Scientist: This site mixes oily side chains with charged ones, so a binder has to cover the first kind without leaving the second buried and unpaired. The target is a DNA-binding MerR transcriptional regulator from Thermosporothrix, possibly just one domain, and the design is a 94-residue minibinder.

Target: MKIQDVVKRTGLSAYTIRFYEKSGILPRIARTPAGTRDFSEQDISFLCCMHELKQLGMSLEDITLFMRGGCPNRGREHGGLPQELLERRLQILRQYHALYEEQKRSLECMLAQIEQQLMMYEKLAEGE

Starting binder: GLSEEERRRERERRKARAQRIMRAIRREIRALQAELERIMKQIGALPDDDDGQDPATRARFNFLNRRYGETMRQIKALGAEHRAAQREFVAALQ

The two are predicted to dock like this:
């Protein structure tokens, strides 16, 4: 599969795909005899998995560590992931979960303050 | 009375300070994120050099890759500062 077909299938730009390969996060893609990139289905699955993690706000450093056992929910689940890699994935996910829980609690505090102000001004408007 | 008014003014000063800090950090992060995007595009646009035989491409990649790493570290540090200021802002709502 050529890079333009991968772009259509994944929604990633060609320069983003090349960036992932050149930075070492995406394994080097096989080349045709003509020298063009020839993506396998495994390459596309890996791209999709790492892009989904990036959309969750995960740094490229953490994505690289997370992906060491291969794409989640693919054939590697049947062979089992080494305990070290499982623990690393849990550590990374717990880190981001805690980060977003803290942000959620901050938003809840701000909303509670706004709700108090709304109640007060709604009562004032009713009395007029 | 007087003690309550002093606590109220202190809370307002703490809130205002935290907000200024958060706004300044957000501006810096946005600028650095734009720089990251430019670096990503430049790395992705480099000629393919699968054999490592083009010294100009290799030198350009090494330069861009170092800048990417430096920019990422700056964003990460600013993110930690922003979270600290956000905690101070929430504490001042009390």
């Amino acid at each position: 599969m050529k890079i333009q077909d991968v772009v259509k299938r994944t929604g990633l730009s060609a320069y983003t795909i090349r960036f992932y390969e050149k930075s070492g996060i995406l394994p080097r893609i096989a080349r045709t005899p003509a020298g063009t990139r020839d993506f396998s289905e495994q390459d596309i699955s890996f791209l999709c998995c790492m892009h989904e993690l990036k959309q969750l706000g995960m740094s490229l450093e953490d994505i690289t560590l997370f992906m060491r056992g291969g794409c989640p929910n693919r054939g590697r689940e049947h062979g089992g992931l080494p305990q070290e890699l499982l623990e690393r994935r849990l550590q990374i996910l717990r880190q981001y979960h805690a980060l977003y829980e803290e942000q959620k609690r901050s938003l809840e505090c701000m909303l509670a303050q706004i709700e108090q102000q709304l109640m007060m001004y709604e009562k004032l408007a009713e009395g007029e | 009375g007087l003690s309550e008014e002093e606590r109220r003014r202190e809370r307002e000063r703490r809130k205002a300070r935290a907000q200024r800090i958060m706004r300044a950090i957000r501006r810096e992060i946005r600028a650095l994120q734009a720089e990251l995007e430019r670096i990503m595009k430049q790395i992705g646009a480099l000629p393919d050099d699968d054999d490592g035989q083009d010294p100009a491409t290799r030198a350009r990649f090494n330069f861009l890759n170092r800048r990417y790493g430096e920019t990422m570290r700056q964003i990460k540090a600013l993110g930690a500062e922003h979270r600290a200021a956000q905690r101070e802002f929430v504490a001042a709502l009390q």

Colleague: Every structure and outcome here is computed, and no affinity is measured. Each variant is built on the best design so far and compared with it.

Scientist: What does arginine in place of Gln86 mean for binding?

Colleague: Predicted binding is unaltered. Both side chains rest against the target's Ser106 from the binder's second helix, and the added charge finds no partner. The starting design stays.

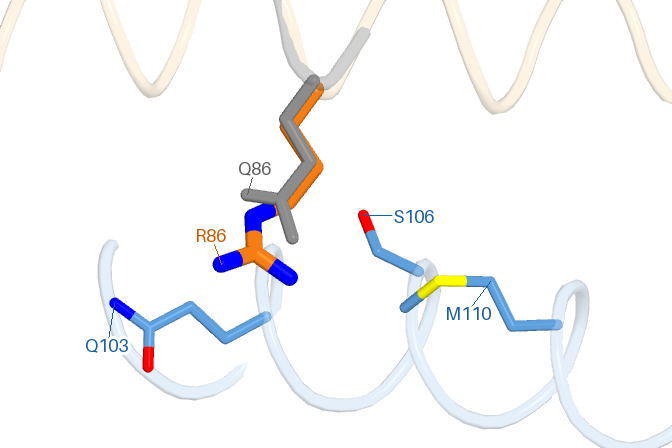
Arginine in place of Gln86 near target Gln103, Ser106 and Met110, with the old side chain gray, the new one orange and target residues blue. Dashes in these pictures mark polar contacts in a single prediction; a bond that most other predictions lack is treated as absent in the text.

Scientist: What affinity change is expected with alanine in place of Gly44 and phenylalanine in place of Asn65?

Colleague: An increase, making this the best design so far. In the first helix, Gly44 only grazes the target, whereas alanine packs against target Tyr15 and forms a backbone hydrogen bond with target Arg18. In the second, Asn65 has no stable contact, whereas phenylalanine meets target Phe19 and Ser23. Both plausibly cover more nonpolar surface, though their contributions cannot be separated. Both carry forward.

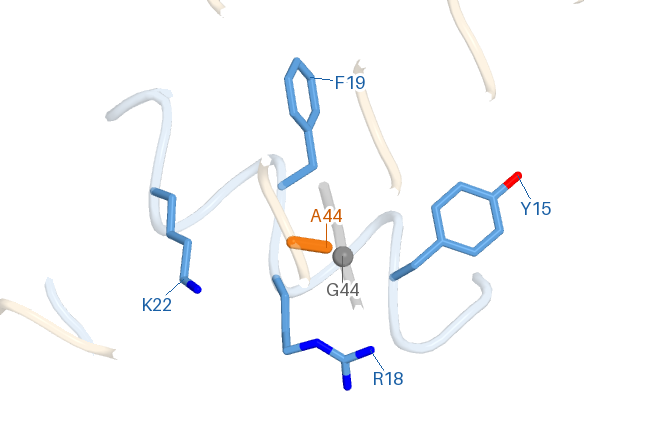
Alanine in place of Gly44, with target Tyr15, Arg18, Phe19 and Lys22.

Scientist: Consider asparagine in place of Phe61. Does it raise, lower or preserve binding?

Colleague: It preserves predicted binding. This second-helix position trades packing on target Lys22 and Ser23 for a hydrogen bond to that lysine's backbone. With contacts elsewhere both gained and lost, the exchange seems even. Phe61 stays.

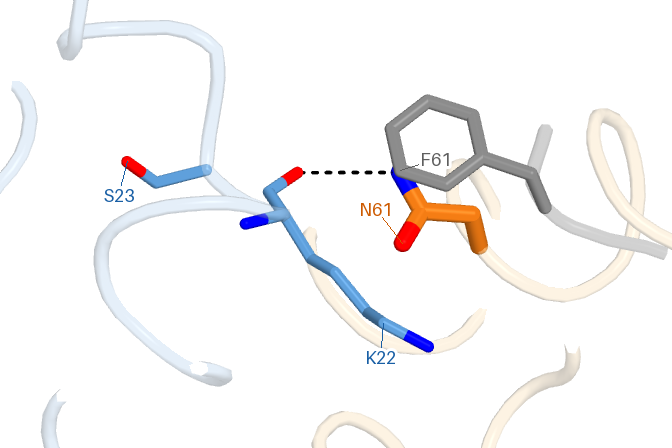
Asparagine in place of Phe61, with target Lys22 and Ser23.

Scientist: Do phenylalanine in place of Ile43 and glutamate in place of Phe61 outperform the best design so far?

Colleague: No, the variant is predicted to underperform badly. Phe43, in the first helix, adds target Arg18 to isoleucine's contacts with Phe19 and Lys22, and Glu61 forms a salt bridge with that lysine. But binder Glu37 and Lys41 stop packing on target Tyr15, and binder Leu46 loses its backbone hydrogen bond to target Lys22. The larger ring may dislodge its neighbours, though either mutation could be responsible.

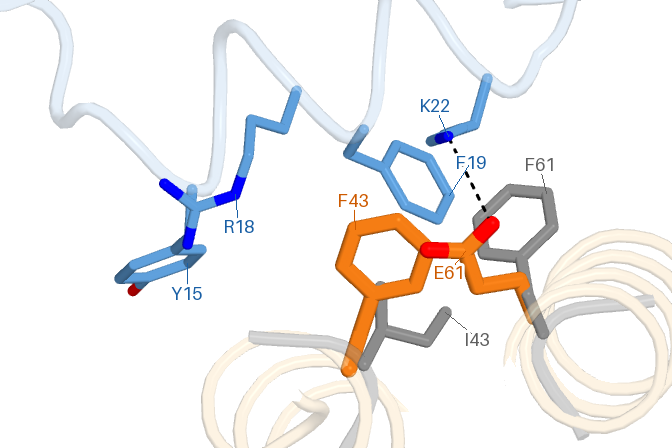
Phenylalanine in place of Ile43 and glutamate in place of Phe61, with target Tyr15, Arg18, Phe19 and Lys22, the old binder overlaid on the new pose.

Scientist: Do arginine in place of Lys41 and proline in place of Asp48 leave binding unchanged?

Colleague: No, modelled binding drops sharply. The binder sits differently, and neither new residue keeps a contact. Lys41, in the first helix, lies on target Tyr15, while Asp48, in the connecting loop, forms salt bridges with target Lys22, Arg31 and Arg37. Proline cannot pair with that positive cluster, a likely but unisolated cause.

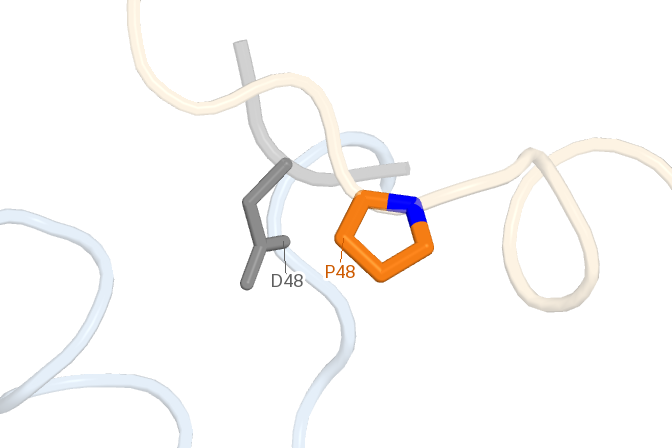
Proline in place of Asp48, the old binder overlaid on the new pose, with no target residue near enough to draw.

Scientist: With arginine in place of Pro47, do we lose affinity?

Colleague: Yes, predicted affinity falls steeply, and no reliable pose emerges. This loop proline only brushes target Lys22, so lost contact explains little. It may shape the loop, or arginine may be repelled by the positive surface nearby.

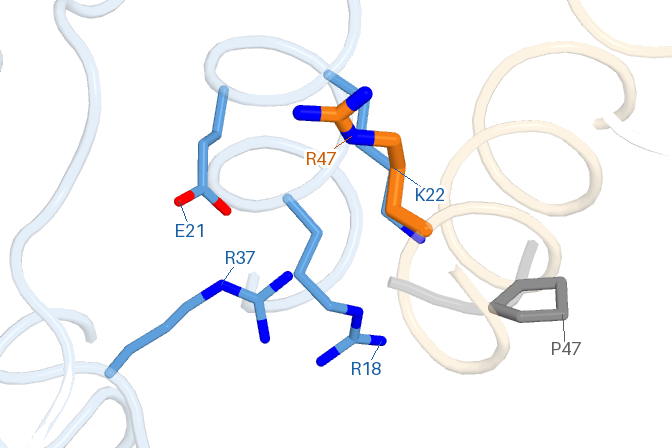
Arginine in place of Pro47, overlaid on the earlier pose, with target Arg18, Glu21, Lys22 and Arg37.

Scientist: Summarise the effect of glutamate in place of Gln42 and asparagine in place of Val90.

Colleague: Computed binding is unaltered, so neither is kept. Position 42, in the first helix, has no lasting target contact either way. Late in the second helix, Val90 touches target Ser106 and Cys109, and asparagine retains Cys109. That spot appears to tolerate a polar group.

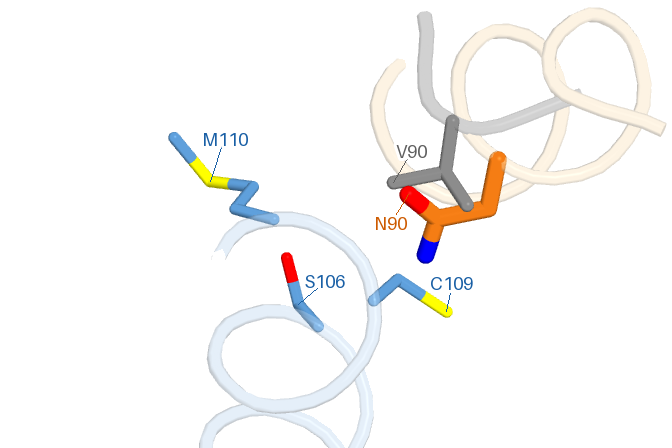
Asparagine in place of Val90, with target Ser106, Cys109 and Met110.

Scientist: How is affinity expected to change with lysine in place of Met40?

Colleague: A large decrease is expected. From the first helix, methionine spreads across target Tyr15, Thr16 and Phe19, while lysine keeps only Tyr15. A flexible, uncharged chain suits this aromatic patch, where a charged tip would presumably be costly to strip of water.

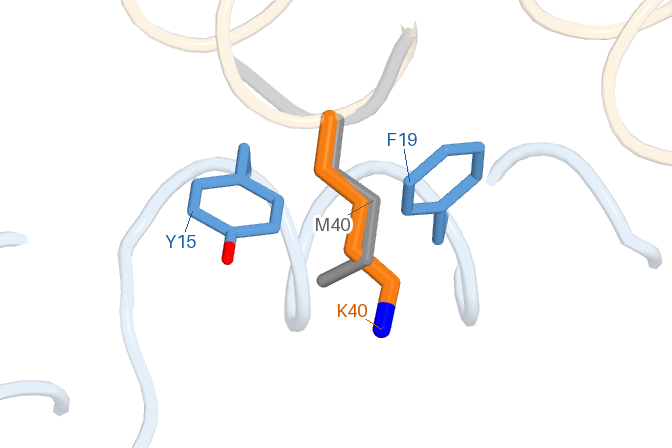
Lysine in place of Met40, with target Tyr15 and Phe19, the old binder overlaid on the new pose.

Scientist: Take serine in place of Glu37. Is binding raised, lowered or preserved?

Colleague: Greatly lowered, in the prediction. Glu37, a helical turn before Met40, both packs against target Tyr15 and hydrogen-bonds to it. Serine hardly reaches the tyrosine. It can form hydrogen bonds too, but seems too short here.

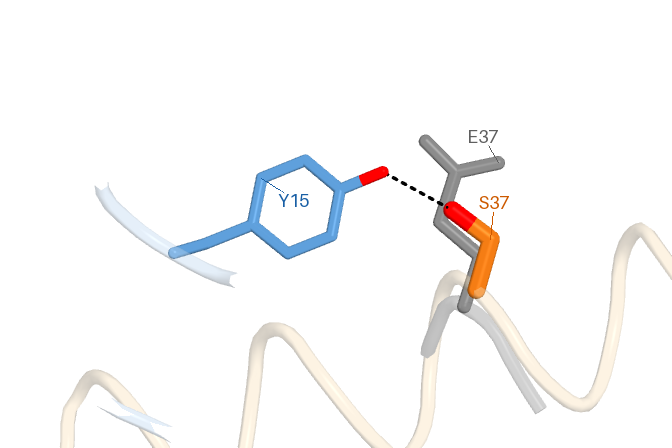
Serine in place of Glu37, with target Tyr15.

Scientist: Is it correct that phenylalanine in place of Tyr68, with aspartate in place of Gln86, improves binding?

Colleague: No, predicted binding is weaker. Both sit in the second helix. Phe68 packs on target Phe19 and Leu60 as tyrosine does, while Asp86 loses glutamine's faint contact with target Ser106 and Met110. The pose changes, and these small contact differences do not explain why.

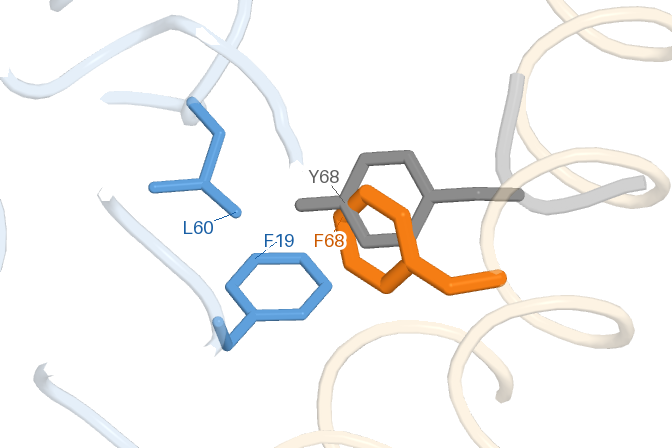
Phenylalanine in place of Tyr68, with target Phe19 and Leu60.

Scientist: Is binding unchanged with tryptophan in place of Met40 and glutamate in place of Asp50?

Colleague: No, computed binding goes down. In an altered pose, tryptophan keeps target Thr16 and Phe19 and reaches Tyr20, Lys54 and Leu60, but leaves Tyr15. Loop position 50 gives up its salt bridge to target Arg31 for packing on target Gln4 and a backbone hydrogen bond with target Arg18. The new contacts apparently fail to repay those losses.

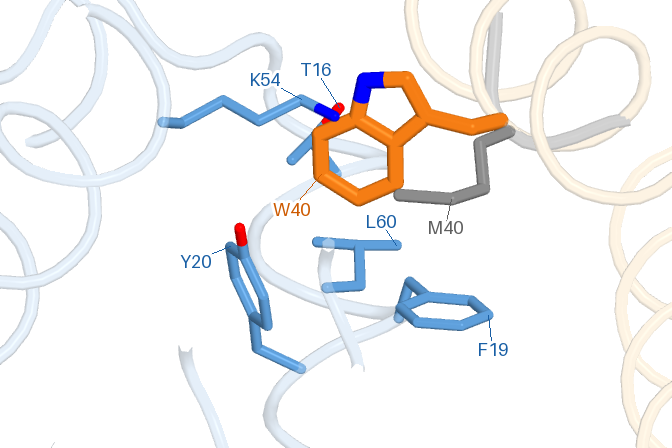
Tryptophan in place of Met40, with target Thr16, Phe19, Tyr20, Lys54 and Leu60, the old binder overlaid on the new pose.

Scientist: Do phenylalanine in place of Lys41 and glutamine in place of Arg87 cost us affinity?

Colleague: Yes, predicted affinity falls. Phenylalanine packs on target Tyr15 as lysine does. In the second helix, Arg87's salt bridge with target Glu102 becomes a neutral hydrogen bond. Losing that charge pair is a plausible cause, but the new ring could contribute.

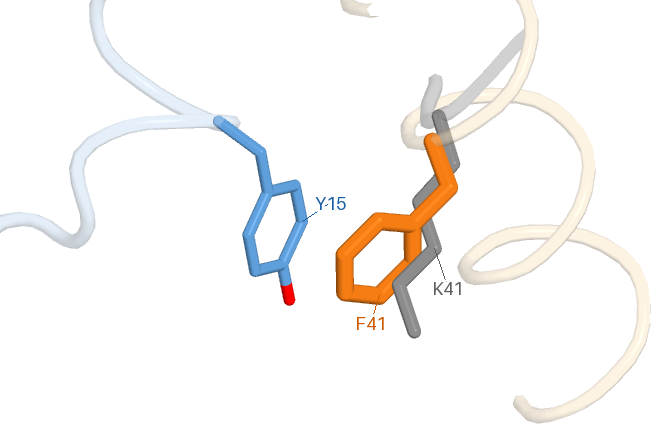
Phenylalanine in place of Lys41, with target Tyr15.

Scientist: What about arginine in place of Gln86, now with Ala44 and Phe65 present?

Colleague: Modelled binding is again unaltered. Glutamine only skims target Ser106 and Met110 here, and arginine's firmer contact with Ser106 seems to add little. Gln86 stays.

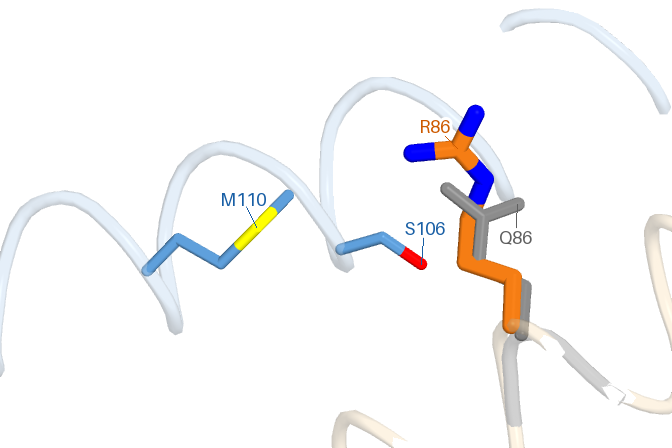
Arginine in place of Gln86, with target Ser106 and Met110.

Scientist: What is expected from leucine in place of Ala44 and alanine in place of Leu46?

Colleague: A large decrease in predicted affinity, with no trustworthy pose. Ala44 sits against target Tyr15 and Arg18, where leucine may not fit. Loop residue Leu46 makes a backbone hydrogen bond with target Lys22, and its side chain may help position the loop. Either could matter.

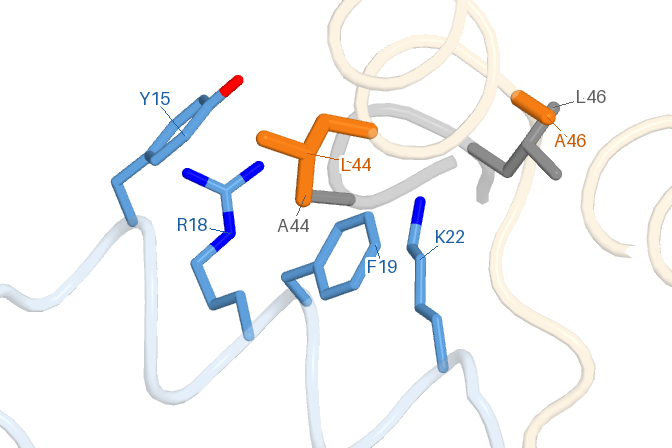
Leucine in place of Ala44 and alanine in place of Leu46, with target Tyr15, Arg18, Phe19 and Lys22.

Scientist: Consider phenylalanine in place of Met72. Which way does binding go?

Colleague: Predicted binding rises, and this becomes the best design so far. From the second helix, methionine scarcely meets Ser59 in a target loop, whereas the ring packs against it. Binder Phe65 also gains contact with target Leu60. The broad, rigid side chain probably fills space beside the existing aromatic contacts.

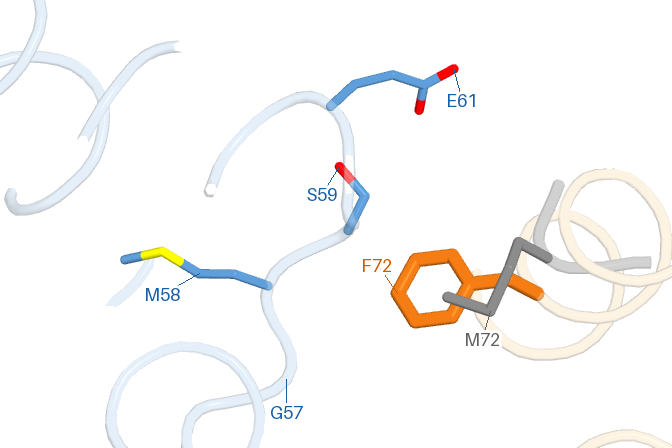
Phenylalanine in place of Met72, with target Gly57, Met58, Ser59 and Glu61.

Scientist: Do tyrosine in place of Asp50 and glutamine in place of Arg83 outperform that design?

Colleague: No, they are predicted to fall far short. Asp50 has a salt bridge with target Arg31 and a backbone hydrogen bond with target Arg28, while Arg83, in the second helix, packs on target Leu99. Neither replacement holds a contact. Separate parts of the interface weaken together, so the blame cannot be assigned.

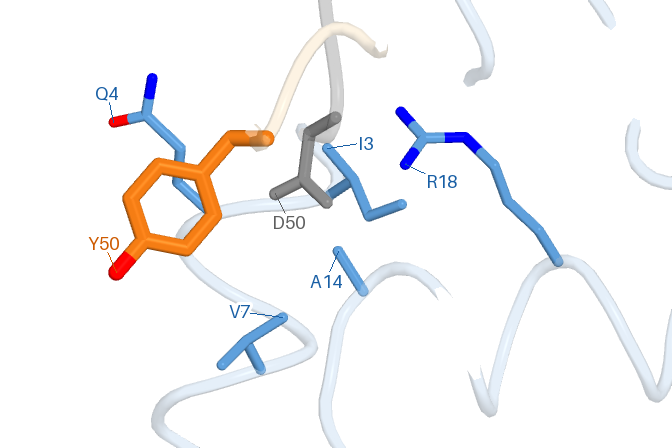
Tyrosine in place of Asp50, with target Ile3, Gln4, Val7, Ala14 and Arg18, the old binder overlaid on the new pose.

Scientist: Do valine in place of Ile43 and asparagine in place of Phe61 leave binding as it is?

Colleague: No, predicted binding goes up, and both mutations join the best design so far. Valine keeps isoleucine's packing on target Phe19 and Lys22 and adds a backbone hydrogen bond with that lysine. Asn61 again swaps ring packing for a hydrogen bond to the same lysine's backbone. The smaller side chains may allow a closer fit. Asparagine alone is neutral in the earlier design, which hints at valine or the combination, but Phe72 is now present too.

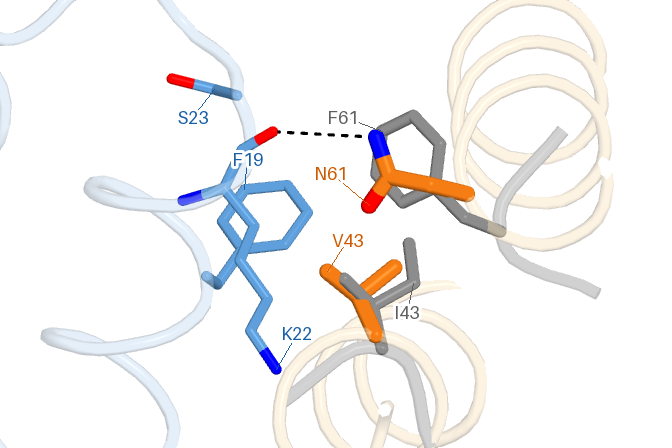
Valine in place of Ile43 and asparagine in place of Phe61, with target Phe19, Lys22 and Ser23.

Scientist: With proline in place of Ala44 and tyrosine in place of Phe72, do we lose affinity?

Colleague: Yes, a great deal in the prediction, which finds no dependable pose. Proline could distort the helix where alanine meets target Tyr15 and Arg18. Tyrosine adds a hydroxyl where phenylalanine packs on target Met58 and Ser59, possibly crowding that loop. Neither explanation is established.

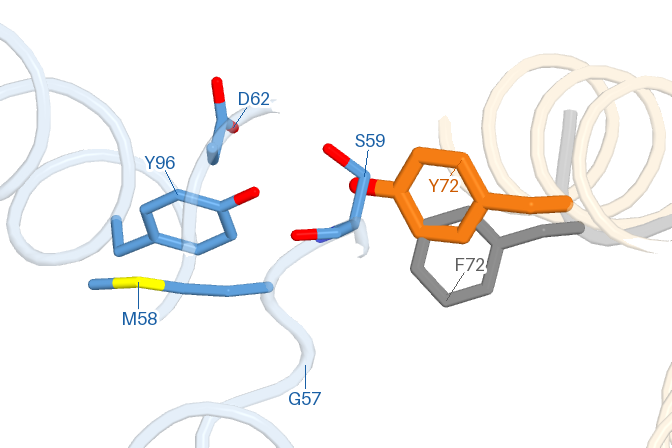
Tyrosine in place of Phe72, overlaid on the earlier pose, with target Gly57, Met58, Ser59, Asp62 and Tyr96.

Scientist: Summarise the consequence of glutamine in place of Asp50.

Colleague: Predicted binding is unaltered, so Asp50 stays. Aspartate pairs with target Arg31 but lies near the like-charged target Glu21. Glutamine sheds both interactions, instead packing on target Arg28 and forming a backbone hydrogen bond with it. Gains and losses seem to cancel.

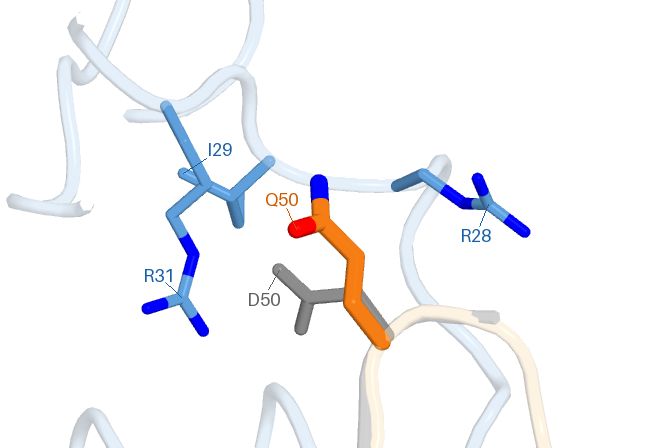
Glutamine in place of Asp50, with target Arg28, Ile29 and Arg31.

Scientist: Which design is best overall?

Colleague: The one carrying Val43, Ala44, Asn61, Phe65 and Phe72. It is predicted to bind far better than the start, with a confidently modelled interface.

Final binder: GLSEEERRRERERRKARAQRIMRAIRREIRALQAELERIMKQVAALPDDDDGQDPATRARNNFLFRRYGETFRQIKALGAEHRAAQREFVAALQ

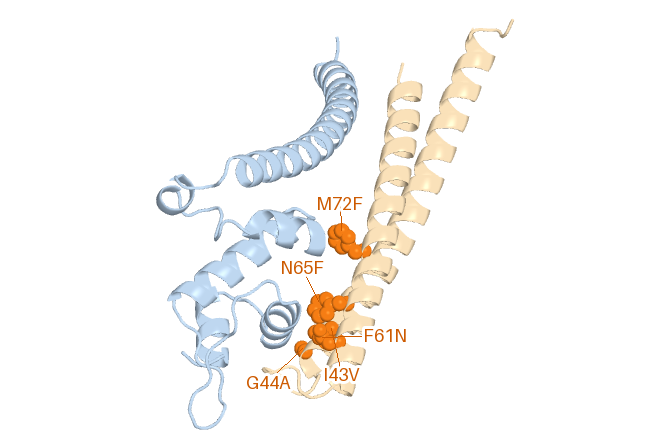
The final complex, with the target pale blue, the binder pale orange and side chains that differ from the start as orange spheres.

Scientist: What does this target want from a binder?

Colleague: The predictions favor close coverage of target Tyr15 and Phe19. The binder's first helix supplies a long hydrogen-bond acceptor at 37, uncharged methionine at 40, lysine's chain at 41 and compact side chains at 43 and 44. Its second helix lays aromatic rings at 65, 68 and 72 across target Phe19, Met58, Ser59 and Leu60.

Around that core, the favored design hydrogen-bonds to target Lys22 through binder Val43, Leu46 and Asn61. Binder Asp48 meets the positive cluster, and binder Arg83 and Arg87 pair with target Glu102. There is some latitude, since glutamine at 50, arginine at 86, and glutamate at 42 with asparagine at 90 are tolerated.

The predictions most clearly disfavor shortening Glu37 to serine, or placing lysine at 40 or arginine at 47. On the weaker evidence of paired mutations, they also argue against bulk at 43 or 44, proline at 44 or 48, and removing the charges at 83 or 87.